Reading an antibody interface on a putative sulfur carrier protein

The surface covered by this antibody Fv is a helical stretch, the loop that follows it and part of a more distant loop, all on a putative sulfur carrier protein from Gammaproteobacteria. Every structure and outcome here is a computer prediction, and nothing has been measured.

Target: MSTIQVELPAALQPLADGAAVMALDGTSVGDALAALQARHLAVGQRILTRGGALREHVNIFLDEDDVRALAGLETPLAGYRRMTIVPSVAGG

Starting design: VH: QVQLQQSGAELMKPGASVKISCKATGYTFTTYSMEWVKQRPGHGLEWIGEINLYNGDTHYNEKFKGKATFTADKSSNTAYMQLSSLTSEDSAVYYCARREFYGYKSSDYWGQGTSVTVSS VL: DIKMTQSPSSMYASLGERVTITCKASQDIDKYLNWFQQKPGKSPKTLIYRADRLDDGVPSRFSGSGSGQDYSLTISSLEYEDMGIYYCLQLYDDTFTFGSGTKLEIK

The predicted pose of the binder on its target:
């Protein structure tokens, strides 16, 4: 179980009551995102399908590492300080 | 130790409604979703849907919209599924199962099942 | 909805045999596929999640493989306690669907 500082892009902040950053707990990226969705349904639904898959147009970084180049949502949080959520445009 | 204890078997008449309970112990109830699964002999397992126990949001398999309704009582750590307008097609064993929010892991704990028999 | 075609629907096998059960999805599900075992008279139990990850406490003779639309569950050496019904489940989209099941009987 680790705590990670999750940074939201400006476009999602209004859906999180204006929060730009929040601390979330989990073992993996997926665990932290499930906690995010439980707290802020509209934010979480922009990031994950109900089945828990990362939406095609969303990128997530642990510190500077793109989780899609790691183990995706199964990437462990241990050893990381920051998770950044970046909605992408097509091709981007 | 995580346990999901379901209510007992039900013998019902056609047209009636039944409410199945699933009481959770051994973990923090509101940090998981509860899903419901139907099993008829010869028809395998069917996913009915789920309720997010943190915020109460529900999602139903389209096949069961209008048939199944999910609720929960956070004070008693109990999830419920109501089945309406019962027919013989509703005779089955129904399971509740715990699932992590939006995680890659499937449910790791299942209730013992509740048998519903709808007499013709 | 994403359809899951599971095969075979039933099979007989001998102790010690290698058993393979397959599921095909109607679209790419990116390894969002779990395998369940239901022993006679019991609730279902997760064997494998995310296509190829053994759940805790599951014997190492079980393995999963696949990607895209095509997935397999393998039992390397069948034991008597493996008798039961096996199901795949896709959880890629917002509505989950089970395969039709494979009844495994020991001859």

Numbering runs sequentially along each chain. Antibody residues are marked VH or VL, and unmarked residues belong to the target.

At the start, the target's R50 forms a salt bridge with VH E50, while VH R99 and VL D94 hydrogen-bond to its backbone. VH Y102 reaches the helical stretch at Q37, VL Y32 lies against G52 and A53, and VL R50 and VL R53 pair with E74. Each design adds two mutations to the working design, the best so far, and replaces it only if predicted to bind better.

Design 1. Should VH N52Y and VH F101H go into the affinity-maturation round?

Result: Yes, they are predicted to boost binding, and both join the working design. Neither original residue holds a steady contact. The new tyrosine in CDR-H2 rests against L41, while the histidine in CDR-H3 only grazes Q37. Covering a leucine with an aromatic ring is a plausible gain, though neither mutation is tested alone.

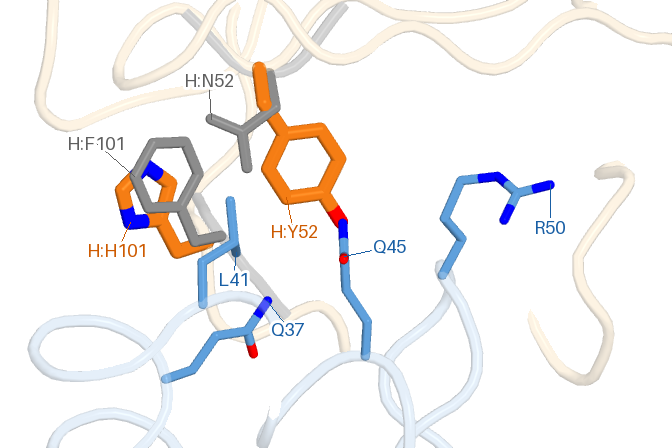
VH N52Y and VH F101H near Q37, L41, Q45 and R50, with the old binder overlaid on the new pose, old side chains gray, new ones orange and target residues blue. Only one of the repeated predictions is pictured each time, with dashes for its possible hydrogen bonds; the text follows the consensus of the predictions, so the two can differ.

Design 2. Are VH G103S and VL D93N deleterious to binding?

Result: No, they are predicted to be highly advantageous, and both are carried forward. Where the glycine only brushes G51 and G52, VH S103 makes a main-chain hydrogen bond with R50. VL N93 sheds a negative charge but stays as marginal to T49, R50 and G51 as the aspartate. Elsewhere, VH D57 gains a salt bridge to R50, and VH Y102 trades A34 for L41 and Q45. The benefit may come from this wider resettling.

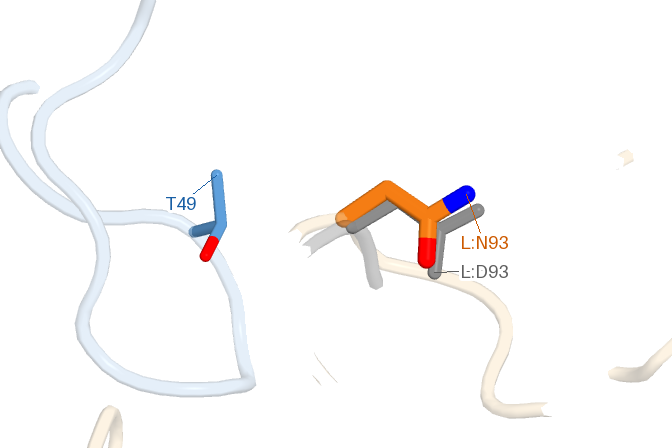
VL D93N beside T49.

Design 3. Does the antibody bind better with VH Y104H and VL D94E?

Result: No, worse in the model. VH H104 keeps the tyrosine's backbone bond to G51. In CDR-L3, the longer glutamate forms its salt bridge with R50, whereas the aspartate pairs with R55. The VH D57 bridge to R50 disappears, as do VL Y92's contacts with T49 and A53. Keeping a charge may not suffice when its reach changes.

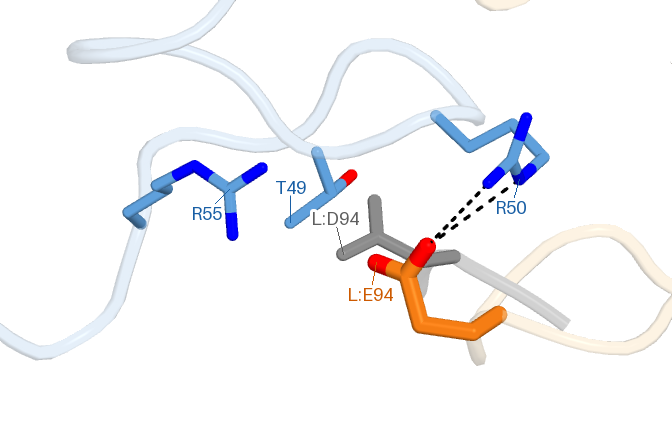
VL D94E with T49, R50 and R55.

Design 4. Should VL R53N and VL D94F be taken into affinity maturation?

Result: No, they are expected to undermine binding severely. The variant has no reliable pose, so only the old contacts can guide us. Asparagine cannot reproduce the VL R53 salt bridge to E74, and phenylalanine can neither pair with R55 nor hydrogen-bond through its side chain to the R50 backbone.

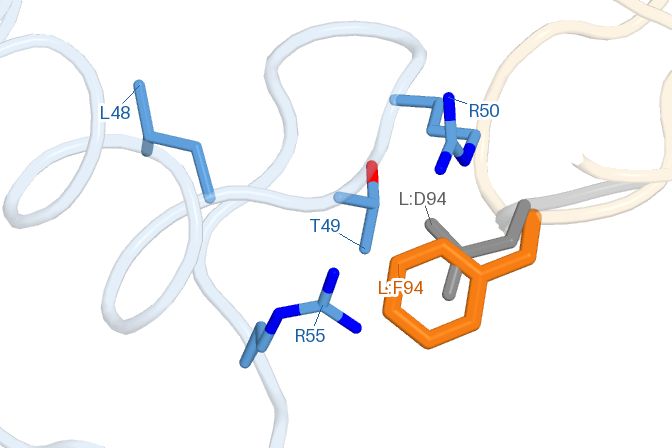
VL D94F overlaid on the earlier design's pose, near L48, T49, R50 and R55.

Design 5. Do VH H59E and VH Y102D harm binding?

Result: Yes, the predicted harm is large. VH E59 lies against R50 as the histidine does, without forming a salt bridge. VH Y102 spans Q37, L41, Q45, L48 and R50, but the aspartate holds none of them, and the VH D57 bridge is lost too. A short, charged side chain probably suits this partly hydrophobic patch poorly.

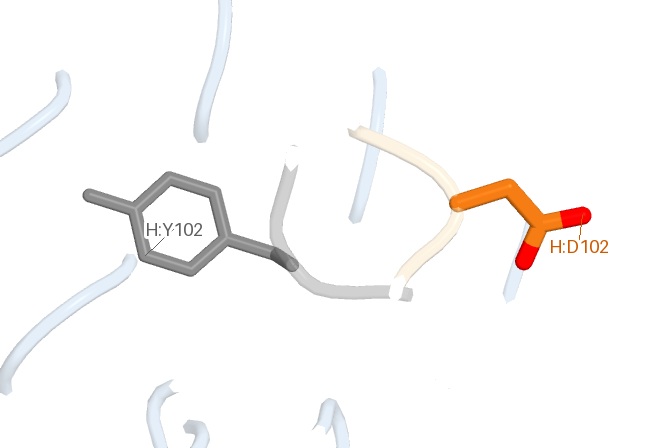
VH Y102D with the old binder overlaid on the new pose and no target residue close enough to draw.

Design 6. Is binding stronger with VH Y102H and VH S103A?

Result: No, it is predicted to be about the same, so the working design stands. The tyrosine's broad contact and the serine's backbone bond to R50 both vanish, leaving the new residues just skimming G51 and G52. VH Y52 gains a contact with Q45, which may compensate. Numerous contacts evidently need not make a residue essential.

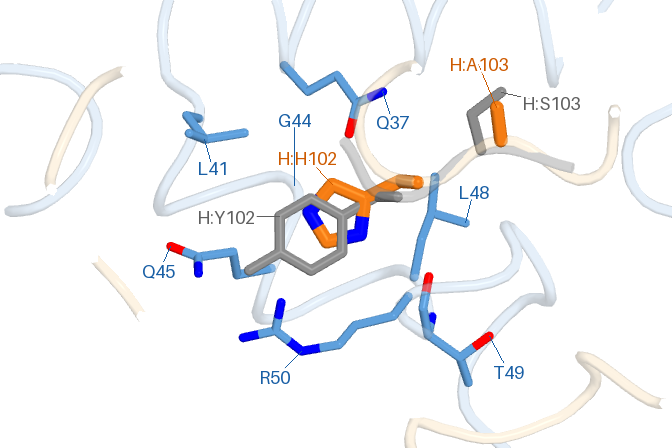
VH Y102H and VH S103A with Q37, L41, G44, Q45 and L48 through R50.

Design 7. Do VH Y102D and VL Y32T belong in the affinity-maturation round?

Result: No, computed binding falls sharply, and no trustworthy pose emerges. In the working design, VL Y32 of CDR-L1 covers G51, G52 and A53 and hydrogen-bonds to the G52 backbone. Threonine is probably too short to do the same. Aspartate at VH 102 also appears in design 5, so either mutation could be responsible.

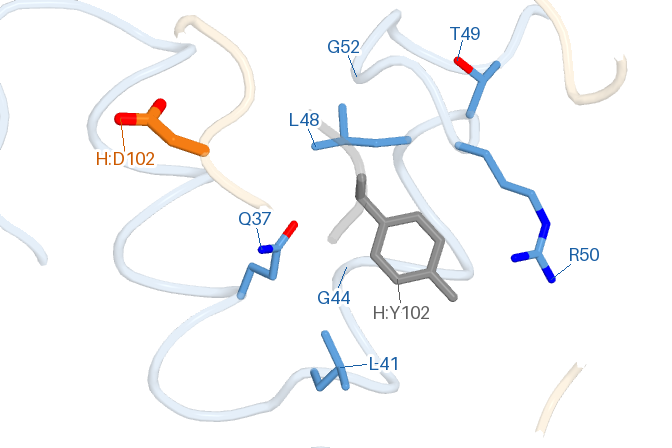
VH Y102D overlaid on the earlier design's pose, near Q37, L41, G44, L48 through R50 and G52.

Design 8. Are VL R50L and VL L91K deleterious?

Result: Yes, according to the prediction. Leucine at VL 50, in CDR-L2, gives up the salt bridge to E74. VL K91 still touches G51 but brings a positive charge close to an arginine-bearing target loop. VH E50 also loses its close packing with the target's R50. Either change of charge could contribute.

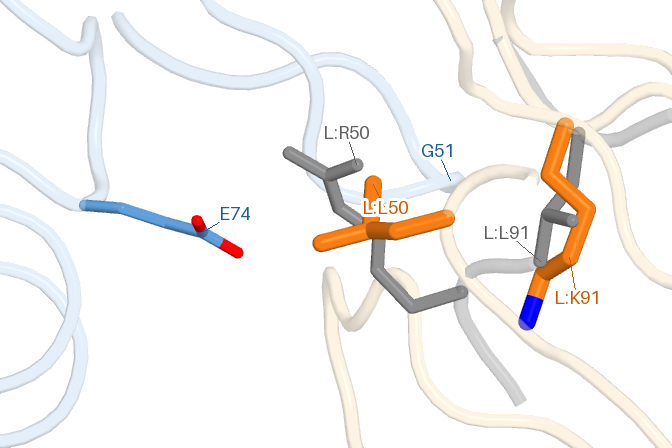
VL L91K and VL R50L with G51 and E74.

Design 9. Does the antibody hold the target better with VL R53N and VL F96V?

Result: No, modelled binding is worse. VL N53 loses the bridge to E74, and the small valine leaves R50 and G51, which the phenylalanine ring covers. The surroundings of R50 also change: VH Y52 and VH D57 let go, and the like-charged VH R99 comes close. The ring may help hold the target's arginine in a favorable position.

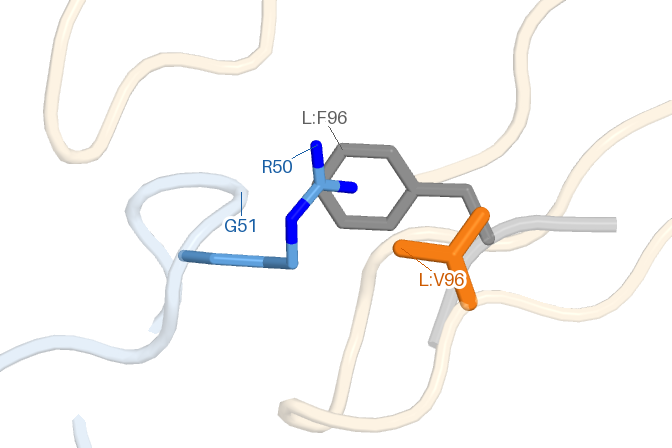
VL F96V with R50 and G51.

Design 10. Should VH Y102G and VH S103G go forward into maturation?

Result: They are optional, since predicted binding is essentially unaffected, and the working design stays. VH G102 exchanges all the tyrosine's contacts for a main-chain bond to G52, VH G103 loses the bond to R50, and VH Y52 again picks up Q45. This CDR-H3 tip seems able to adapt, which cautions against crediting the serine alone for design 2.

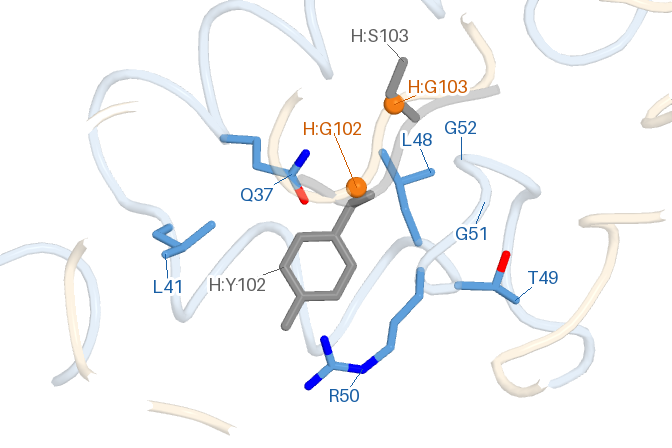
VH Y102G and VH S103G with Q37, L41 and L48 through G52.

Design 11. Are VH E50S and VH R99Y damaging to binding?

Result: Yes, heavily so in the model. The serine offers the target's R50 only a hydrogen bond in place of a salt bridge, and the tyrosine loses VH R99's bond to that residue's backbone. VH E35 takes up a bridge to R50, but VH D57 drops its own, and VH Y102 leaves L41 and Q45. A substitute acid apparently cannot restore the original network.

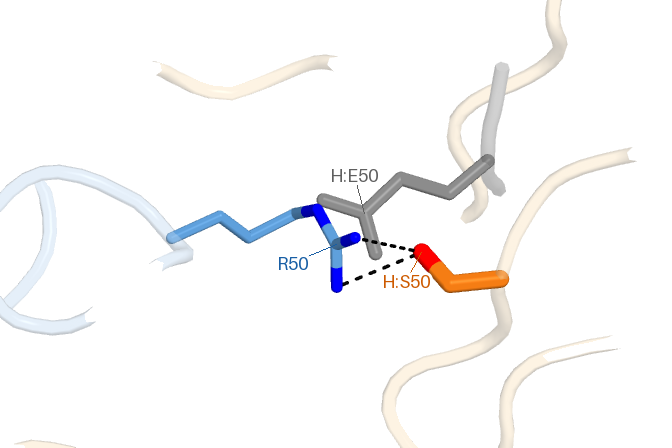
VH E50S beside the target's R50.

Design 12. Does the antibody bind better with VH Y54K and VH Y104F?

Result: Yes, better by prediction, and both enter the working design. VH K54 lies against L41 as the tyrosine does, presumably through its hydrocarbon stem, and VH F104 keeps the backbone bond to G51. The mutated residues' own contacts do not explain the gain. It may be indirect, since VH Y102 now hydrogen-bonds to the backbones of L41 and Q45.

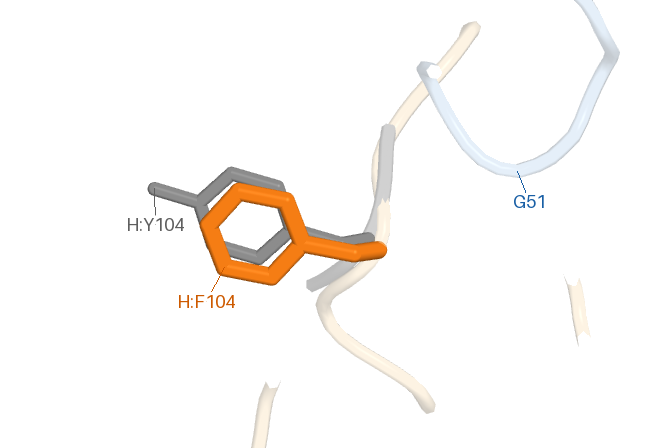
VH Y104F beside G51.

Design 13. Should VH D57P and VH F104H enter the affinity-maturation round?

Result: No, they are predicted to weaken binding greatly. Proline removes a salt bridge to R50 and only grazes Q45, while VH H104 preserves the bond to G51. Nearby, VH Y52 leaves R50 and VH K54 leaves L41, suggesting that proline disturbs CDR-H2. Histidine at VH 104 also features in design 3, so it may share the blame.

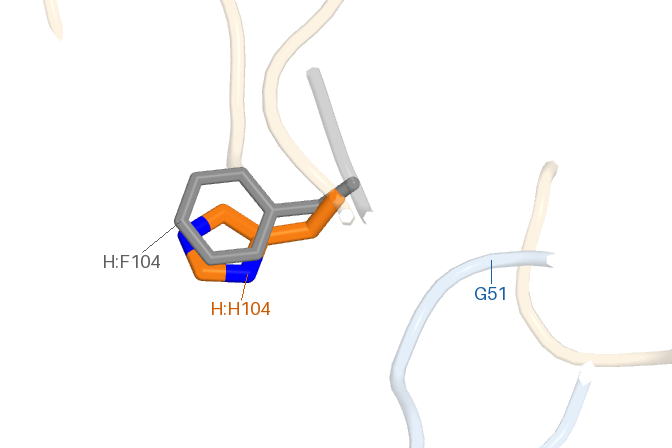
VH F104H beside G51.

Design 14. Are VH Y102F and VL F96V deleterious to binding?

Result: Yes, computed binding declines. VH F102 covers the same residues as the tyrosine and gains a main-chain bond to R50, but loses the hydrogen bonds to L41 and Q45. VL V96 leaves G51 and scarcely reaches R50. As in design 9, VH Y52 and VH D57 release R50 while VH R99 approaches it, which casts suspicion on the shared valine.

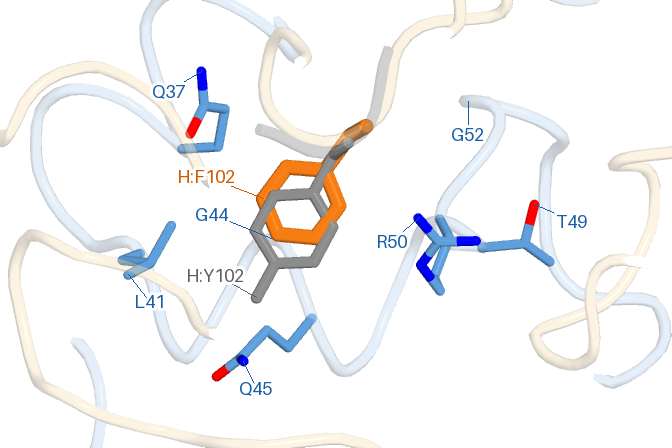
VH Y102F with Q37, L41, G44, Q45, T49, R50 and G52.

Design 15. Is the target bound more tightly with VL R50Q and VL L91M?

Result: No, less tightly in the model. VL R50 is by now only marginally in touch with E74, and glutamine makes no steady contact. Methionine meets G51 as leucine does. These small differences explain little, but VH E50 and VH Y52 lose their packing against the target's R50 and VH K54 leaves L41, hinting at a shifted fit.

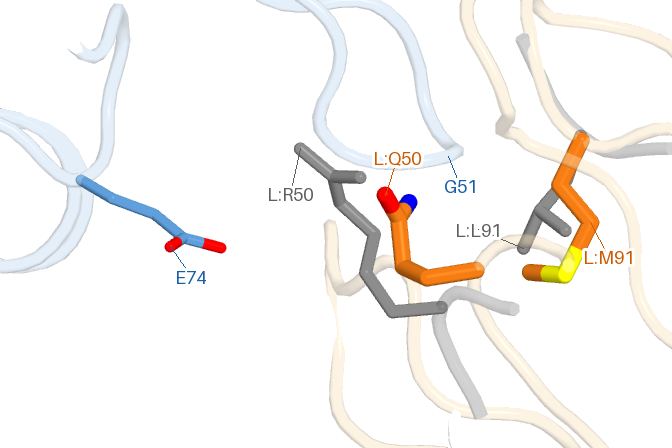
VL L91M and VL R50Q with G51 and E74.

Design 16. Should VH Y102L and VL Y32L be included in affinity maturation?

Result: No, a large loss of binding is predicted. VH L102 touches only Q37 and R50. VL L32 retains A53 but loses G51 and G52, including the hydrogen bond. Because VH 102 can lose its ring without cost in designs 6 and 10, the missing VL tyrosine is the likelier cause, though it is not isolated.

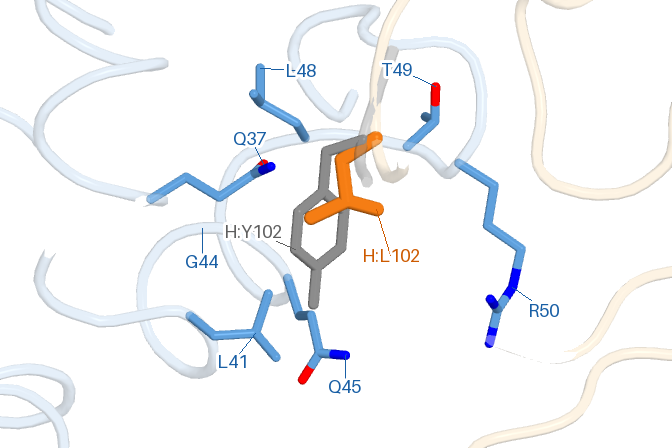
VH Y102L with Q37, L41, G44, Q45 and L48 through R50.

Design 17. Are VH Y102F and VL Y92E deleterious?

Result: No, they are predicted to be neutral, and they are not adopted. VH F102 keeps the ring contacts without the hydrogen bonds. VL E92 loses A53 and E56 but retains the backbone bond to T49, and VL N93 gains one to G51. Both tyrosines seem replaceable here, which further implicates VL F96V in design 14.

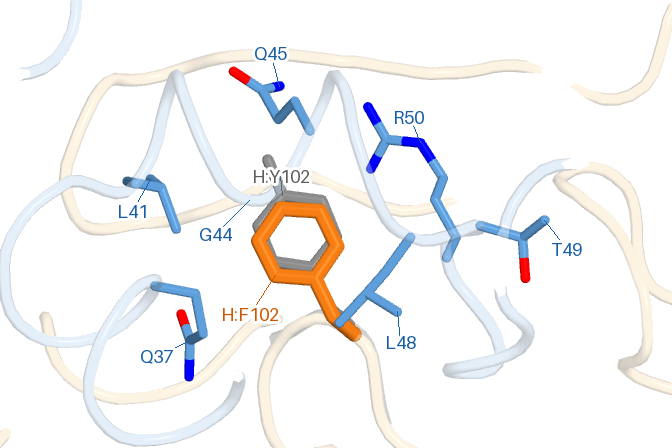
VH Y102F with Q37, L41, G44, Q45 and L48 through R50.

The best design overall is design 12, which carries VH N52Y, Y54K, F101H, G103S and Y104F together with VL D93N. It is predicted to bind far better than the starting design, and its interface is modelled with confidence.

Final design: VH: QVQLQQSGAELMKPGASVKISCKATGYTFTTYSMEWVKQRPGHGLEWIGEIYLKNGDTHYNEKFKGKATFTADKSSNTAYMQLSSLTSEDSAVYYCARREHYSFKSSDYWGQGTSVTVSS VL: DIKMTQSPSSMYASLGERVTITCKASQDIDKYLNWFQQKPGKSPKTLIYRADRLDDGVPSRFSGSGSGQDYSLTISSLEYEDMGIYYCLQLYNDTFTFGSGTKLEIK

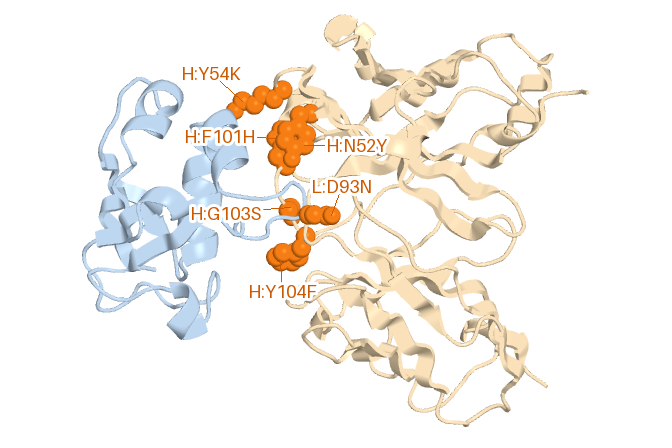
The whole final complex, with the target pale blue, the binder pale orange and side chains that differ from the start as orange spheres.

What does this target want from a binder? Since mutations come in pairs, single-position preferences remain inferences. The predictions favor enclosing the target's R50 with acids at VH 50 and VH 57, aromatic rings at VH 52 and VL 96, and hydrogen bonds to its backbone from VH R99 and VL D94, whose short acidic side chain also pairs with R55. They favor tyrosine at VL 32 and leucine at VL 91 over the small residues of the G51 to A53 stretch, arginines at VL 50 and VL 53 facing E74, and cover for L41 from VH Y52, K54 and H101. At VH 104, phenylalanine or tyrosine appears preferable to histidine.

VH 102, VH 103 and VL 92 show some latitude. The changes to avoid, on these predictions, are aspartate at VH 102, proline at VH 57, a longer or uncharged residue at VL 94, loss of the ring at VL 32 or VL 96, and removal of the charged partners of R50 and E74.